The target is a polymer-forming cytoskeletal protein from Thioalkalivibrio, or possibly one domain of it.

Target sequence: MIGRKKGRGSKRTRRVDTMIGENAVVRGELEFSGGLYVEGRVVGSIRAPSDPSAVLMVAPQGVVEGQVMVPHLVVNGEVRGDMHMSEYVELGATARLHGHLYYKSLQITEGASIDGQLERMEEPLQGELEEPPVEESEPQTAVS

The starting design was an 86-residue minibinder: MSVEELLRERLDPVGREMLDDFLRFMEAEGEEVVFEGEEFLEAIADFIDRLEEEAEDEDERVRALFYQLEFIEFRRIYRKILRELS

Predicted starting complex, target first:
Amino acid sequence: MIGRKKGRGSKRTRRVDTMIGENAVVRGELEFSGGLYVEGRVVGSIRAPSDPSAVLMVAPQGVVEGQVMVPHLVVNGEVRGDMHMSEYVELGATARLHGHLYYKSLQITEGASIDGQLERMEEPLQGELEEPPVEESEPQTAVS
Amino acid sequence: MSVEELLRERLDPVGREMLDDFLRFMEAEGEEVVFEGEEFLEAIADFIDRLEEEAEDEDERVRALFYQLEFIEFRRIYRKILRELS
């Protein structure tokens, strides 16, 4: 079917190719490109380092705990931890956000819950900070 | 209330934007939109596929991705409305 003719019509259905289902728990690091829809639980990190158009959407029942580094985020569920969006974030009416959010553009819908800090940025956080001029506070492992 | 009015009431802003873009597209094509059955969802899915295929820059690709993800909940809302009205 795919790639075959299209008599009338077009592709028969459209679906998101990457989805974490409601009964799934992922622990660790998750990298994706394109769109990612999370209905289950992710504990660790979610990143889209090679796709500047990537979009993460957290469903109302979805939970993400840890670090999120994506260009575009839509939250309708719960996100906890540090969130770094280089372009855009939208918090829907059922969103529950806990922690620190770094963003370039933000839209908040009535009903969203935010417990933490919001910091607007012109550039991605990591790209902004060069190495700090640490004079030498060496964390020596003097004990062994 | 009509199906369209119920949709607009229950969709988030991105969903309403998607519906508006779709309706403008259909009007430009000279097509009538009927809010009944699964054919409505197929037409929107085709519209979203077209947006992705025709995307020429990152902004257009981002819009297509937003609509692809939004369509997941959009379908659920629409089908619920149809069940409530039947």
């Amino acid at each position: 079917m795919i790639g075959r003719k299209k008599g009338r019509g077009s592709k028969r259905t459209r679906r998101v190719d990457t989805m974490i289902g409601e009964n799934a728990v992922v622990r660790g690091e998750l990298e994706f490109s394109g769109g990612l829809y999370v209905e289950g639980r992710v504990v660790g990190s979610i990143r889209a380092p090679s796709d500047p158009s990537a979009v993460l959407m957290v469903a109302p029942q979805g939970v993400v705990e840890g670090q999120v580094m994506v260009p575009h985020l839509v939250v309708n569920g719960e996100v906890r931890g540090d969130m770094h969006m280089s372009e855009y974030v939208e918090l829907g009416a059922t969103a529950r956000l806990h922690g620190h959010l770094y963003y370039k553009s933000l839209q908040i819908t009535e009903g969203a819950s935010i417990d933490g800090q919001l910091e607007r940025m012109e550039e991605p956080l990591q790209g902004e900070l060069e190495e700090p001029p640490v004079e030498e506070s060496e964390p020596q492992t003097a004990v062994s | 209330m009509s199906v369209e009015e119920l949709l607009r009431e229950r969709l988030d802003p991105v969903g309403r934007e998607m519906l508006d873009d779709f309706l403008r597209f259909m009007e430009a094509e000279g097509e009538e939109v009927v809010f009944e059955g699964e054919e409505f969802l197929e037409a929107i899915a085709d519209f979203i596929d077209r947006l992705e295929e025709e995307a020429e820059d990152e902004d257009e690709r981002v819009r297509a991705l937003f609509y692809q993800l939004e369509f997941i909940e959009f379908r659920r809302i629409y089908r619920k409305i149809l069940r409530e009205l039947s």

The site was a face of strands and loops, where the target's Tyr37, Val55, Met57, Val74 and Tyr88 formed a largely hydrophobic surface with charged residues around it. The binder laid its fourth helix across this face. All structures and binding outcomes here were computed, and none was measured.

The first trial put methionine in place of Phe66, a fourth-helix residue resting on the target's Val55, Val74 and Tyr88. Binding was predicted to improve. Methionine kept those partners, and the binder's Asp12 gained a hydrogen bond to the target's Asn76. A flexible chain may have fitted this patch more easily than a rigid ring. The swap was kept.

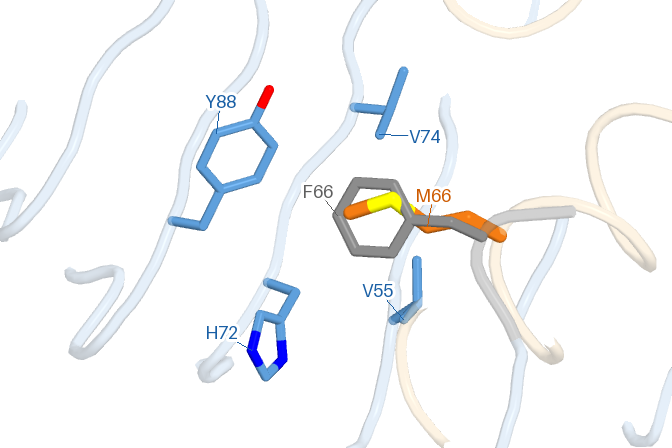
Methionine in place of Phe66 near the target's Val55, Val74 and Tyr88, with the old side chain gray, the new one orange and target residues blue. In every panel, a dashed line is a polar contact in that particular model; only those that persist from model to model count as bonds in the text.

Next came methionine in place of Pro13, which touched the target's Thr109 from the second helix. The model expected better binding than for the best design so far. Met13 lay against the target's Glu90 and Gln107, probably because its longer side chain reached more surface. This swap was also carried forward.

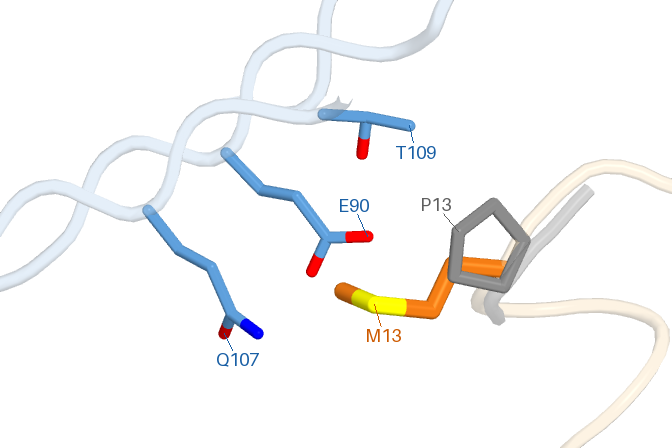
Methionine in place of Pro13, with the target's Glu90, Gln107 and Thr109.

The third trial tested tryptophan in place of Leu69, which nestled among the target's Gly35, Leu36, Tyr37, Val55 and Met57 from the fourth helix. The design ended up a far weaker predicted binder, and Leu69 stayed. The complex could not be modelled reliably, so overcrowding by the large ring is only an inference.

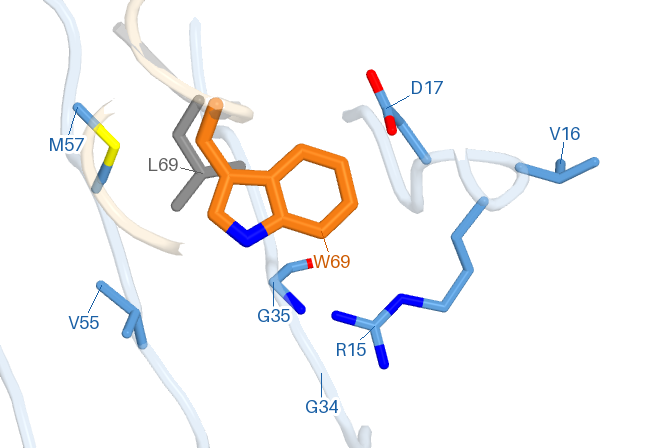
Tryptophan in place of Leu69, with the target's Gly35, Val55 and Met57.

Tyrosine in place of Leu69 then put a smaller ring into that same hollow. Predicted binding again worsened sharply, and the swap was dropped. No trustworthy arrangement emerged here either, suggesting a space shaped for a compact aliphatic side chain.

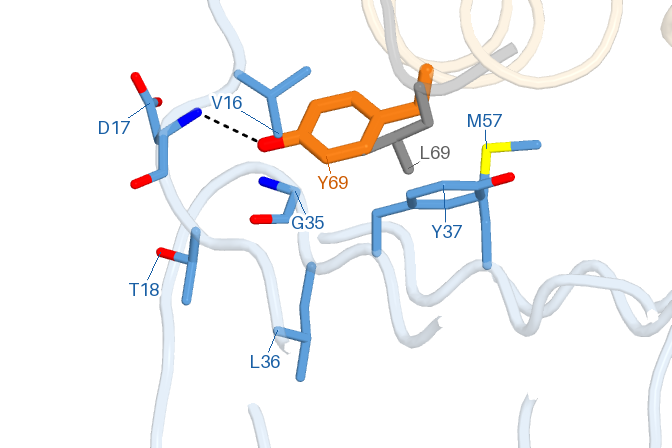
Tyrosine in place of Leu69, with the target's Gly35, Leu36, Tyr37 and Met57.

The following trial used phenylalanine in place of Glu70, a fourth-helix neighbor that only grazed the target's Met57. Expected binding was greatly diminished, so glutamate remained. The ring did lie against the target's Met57 and Val74, but the binder's Arg61 lost its hydrogen bond to the target's Ser53, and the binder's Asp12 sat near the target's like-charged Glu90. The added packing may have disturbed the wider fit.

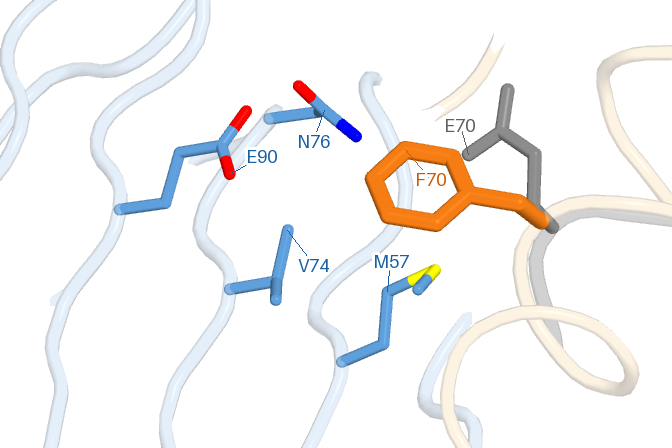
Phenylalanine in place of Glu70, with the target's Met57, Val74, Asn76 and Glu90.

One turn along, isoleucine in place of Glu73 changed a residue that brushed the target's Tyr37. This gave a much weaker predicted binder and was set aside. Isoleucine made no closer contact, while the binder's Asp49 and Leu69 lost the target's Thr13 and Leu36, respectively. The contacts do not readily explain so large a drop.

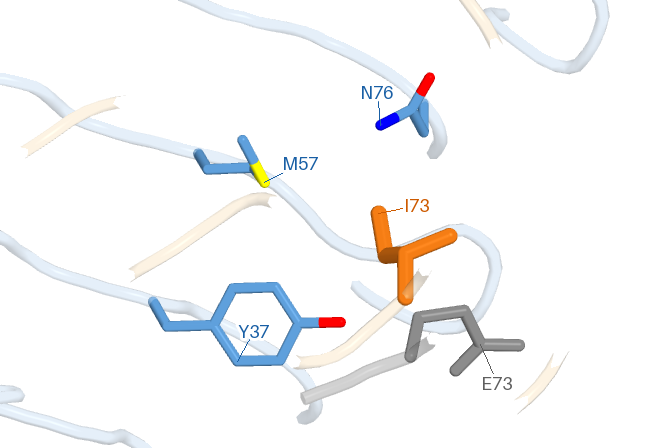
Isoleucine in place of Glu73, with the target's Tyr37, Met57 and Asn76.

The seventh trial introduced asparagine in place of Glu70, at the fringe of the target's Met57. Predicted binding held about level, and the best design so far stood. Asparagine settled against Met57 with no other contact changes, suggesting that glutamate's charge was dispensable.

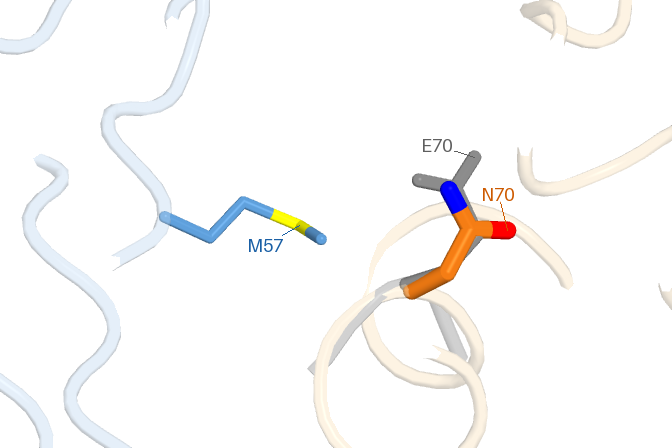
Asparagine in place of Glu70, beside the target's Met57.

Leucine in place of Glu70 offered the target's Met57 a nonpolar neighbor of roughly asparagine's size. The model expected far poorer binding, and the swap was discarded. Leucine met Met57, but the binder's Asp12, Met13 and Leu69 lost the target's Asn76, Glu90 and Leu36, respectively. All the replacements tried here touched Met57, yet only the polar one was tolerated, so polarity seemed to matter more than that contact.

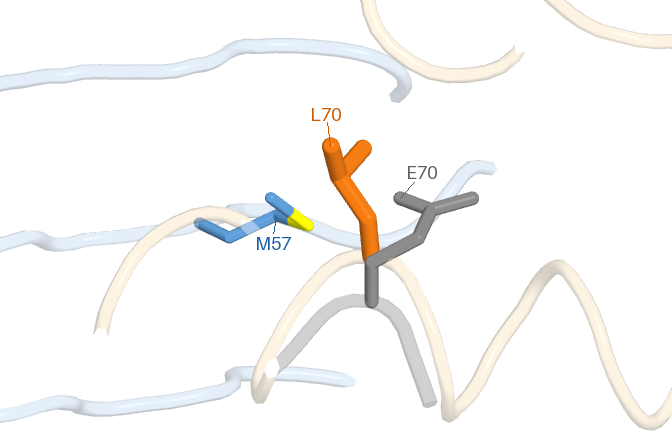
Leucine in place of Glu70, beside the target's Met57.

The next swap was tyrosine in place of Glu31, a loop residue without lasting target contact. The result was a weaker predicted binder, which was not kept. Tyrosine found no partner either, but the binder's Met66 lost the target's Val74, and the binder's Asp12 approached the target's acidic Glu90. Any effect was presumably indirect.

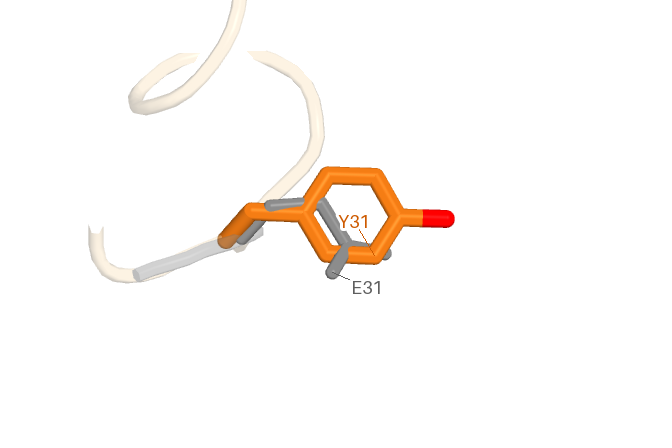
Tyrosine in place of Glu31, with the old binder laid onto the new pose and no target residue near enough to draw.

The tenth trial put arginine in place of Glu17, on the second helix, where glutamate had no consistent target partner. Predicted binding improved. Arg17 formed a salt bridge with the target's Glu90, the binder's Met13 shifted from Glu90 to the target's Thr109, and the binder's Glu58 left the target's Ser53. Offering a positive charge to a nearby acid was the likely benefit. Arg17 joined Met13 and Met66 in the best design so far.

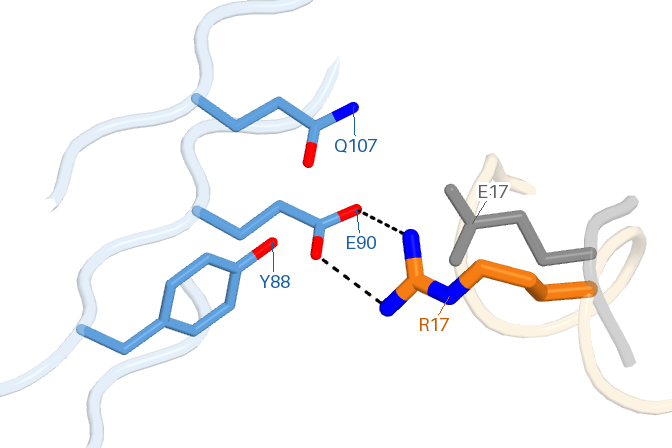
Arginine in place of Glu17, with the target's Tyr88, Glu90 and Gln107.

Histidine in place of Val62 altered a fourth-helix residue tucked against the target's Ser53 and His72. Expected binding fell steeply, and valine was retained. Histidine touched and hydrogen-bonded to His72 but lost Ser53, while the binder's Met66 came off the target's Val55 and Tyr88. The larger side chain probably cost more in packing than the hydrogen bond returned.

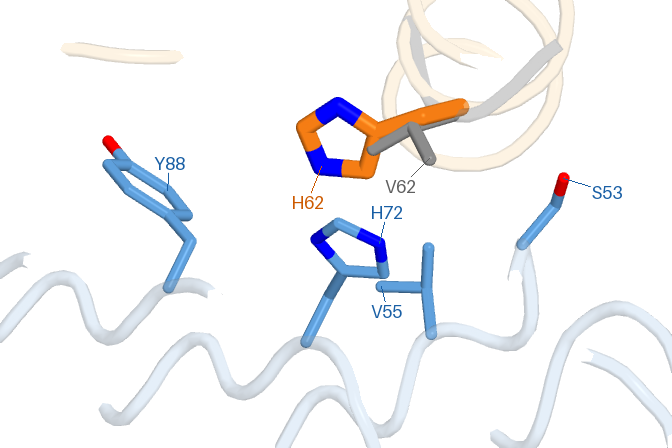
Histidine in place of Val62, with the target's Ser53, Val55, His72 and Tyr88.

Tryptophan in place of Leu69 was then retried with Arg17 present, where leucine still lay between the target's Gly35, Leu36, Tyr37, Val55 and Met57. It again made a far weaker predicted binder and was dropped. The model found no dependable placement, so the new salt bridge apparently could not offset a poor central fit.

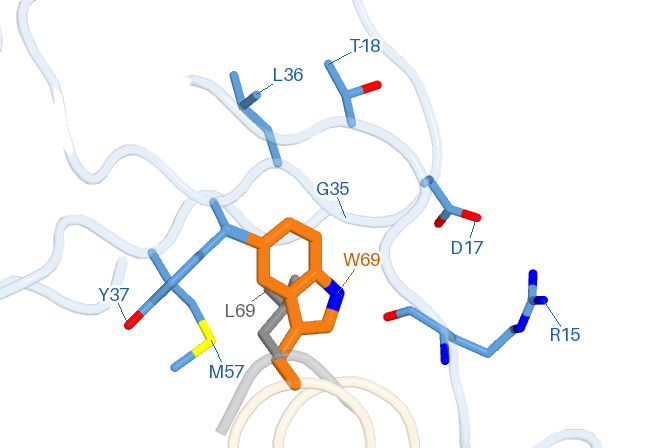
Tryptophan in place of Leu69, with the target's Gly35, Leu36, Tyr37 and Met57.

On the third helix, methionine in place of Glu52 changed a residue that skimmed the target's Arg15. Predicted binding stayed about the same, and the swap was not adopted. Methionine made no persistent contact. The binder's Glu58 regained the target's Ser53, while the binder's Met13 and Asp49 lost the target's Thr109 and Arg12, respectively. This position probably contributed little.

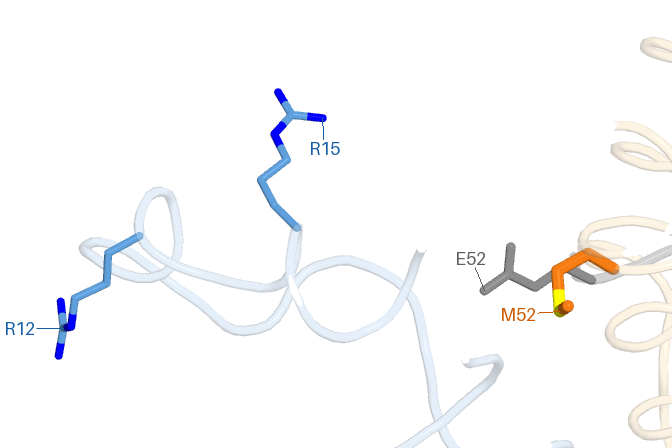
Methionine in place of Glu52, with the target's Arg12 and Arg15.

Another trial put asparagine in place of Arg61, which leaned on the target's Ser53 from the fourth helix. The model expected diminished binding, so arginine stayed. Asparagine scarcely reached Ser53, the binder shifted, and its Asp49 lost the target's Arg12. Arginine's length may have helped steady this end of the helix.

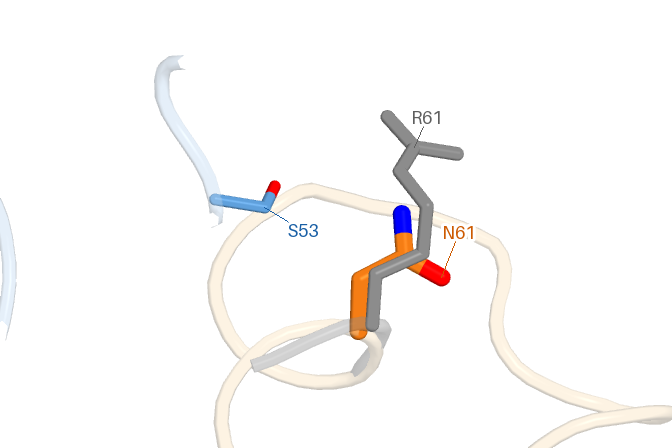
Asparagine in place of Arg61, beside the target's Ser53.

Arginine in place of Met66 brought a charge to the position covering the target's Val55, Val74 and Tyr88. The design became a much weaker predicted binder and was set aside. Arginine kept Val55 and formed a salt bridge with the target's Glu90, but gave up Val74 and Tyr88, and the binder's Asp49 lost the target's Arg12. The patch seemed to need a side chain that was nonpolar as well as flexible.

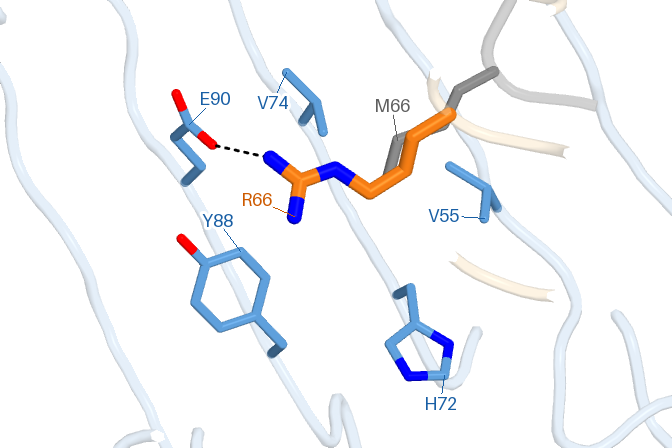
Arginine in place of Met66, with the target's Val55, Val74, Tyr88 and Glu90.

Leucine in place of Val62 added a single carbon beside the target's Ser53 and His72. Predicted binding worsened greatly, and valine stayed. Leucine held only His72. The binder's Leu65 and Met66 lost the target's Ser53 and Val74, respectively, and the binder's Glu58 traded packing against the target's Pro52 for a hydrogen bond to Ser53. As with histidine, extra bulk probably unseated the neighbors.

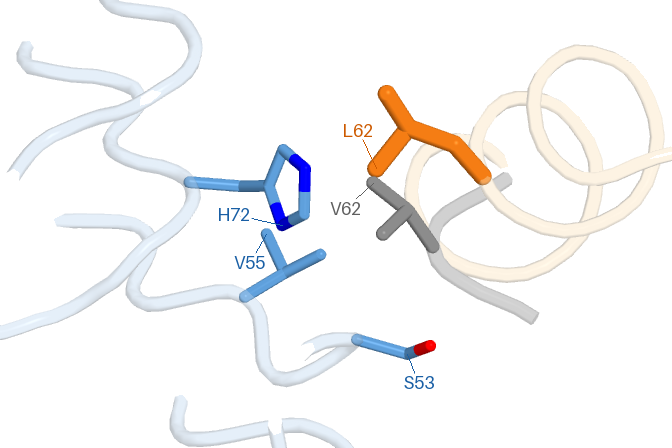
Leucine in place of Val62, with the target's Ser53, Val55 and His72.

The best design overall carried Met13, Arg17 and Met66. It was predicted to bind far better than the start, with a confidently modelled interface.

Final sequence: MSVEELLRERLDMVGRRMLDDFLRFMEAEGEEVVFEGEEFLEAIADFIDRLEEEAEDEDERVRALMYQLEFIEFRRIYRKILRELS

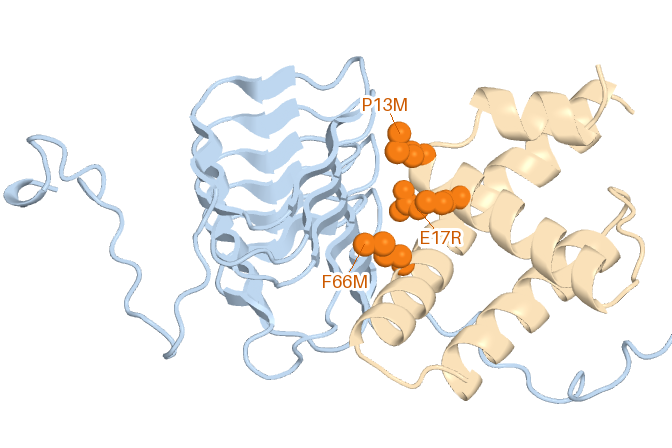
The whole final complex, with the target pale blue, the binder pale orange and the side chains that differ from the start as orange spheres.

For this target, the predictions favor a helix of closely fitted nonpolar side chains. That means small Val62 against the target's Ser53 and His72, flexible Met66 over its Val55, Val74 and Tyr88, and compact Leu69 beside its Gly35, Tyr37 and Met57. The binder's Leu65 and Ile72 extended this surface but were never varied. Around it, the predictions favor long Arg61 at the target's Ser53, Met13 at its Gln107 and Thr109, and positive Arg17 opposite its Glu90. Untested salt bridges also joined the binder's Glu42 and Asp46 to the target's Arg8, and the binder's Arg76 to the target's Glu39.

The predictions argue against aromatic rings at binder position 69, extra bulk at 62, arginine at 66, and the hydrophobic swaps tried at 31, 70 and 73. A new contact tended to help only when the central packing survived it.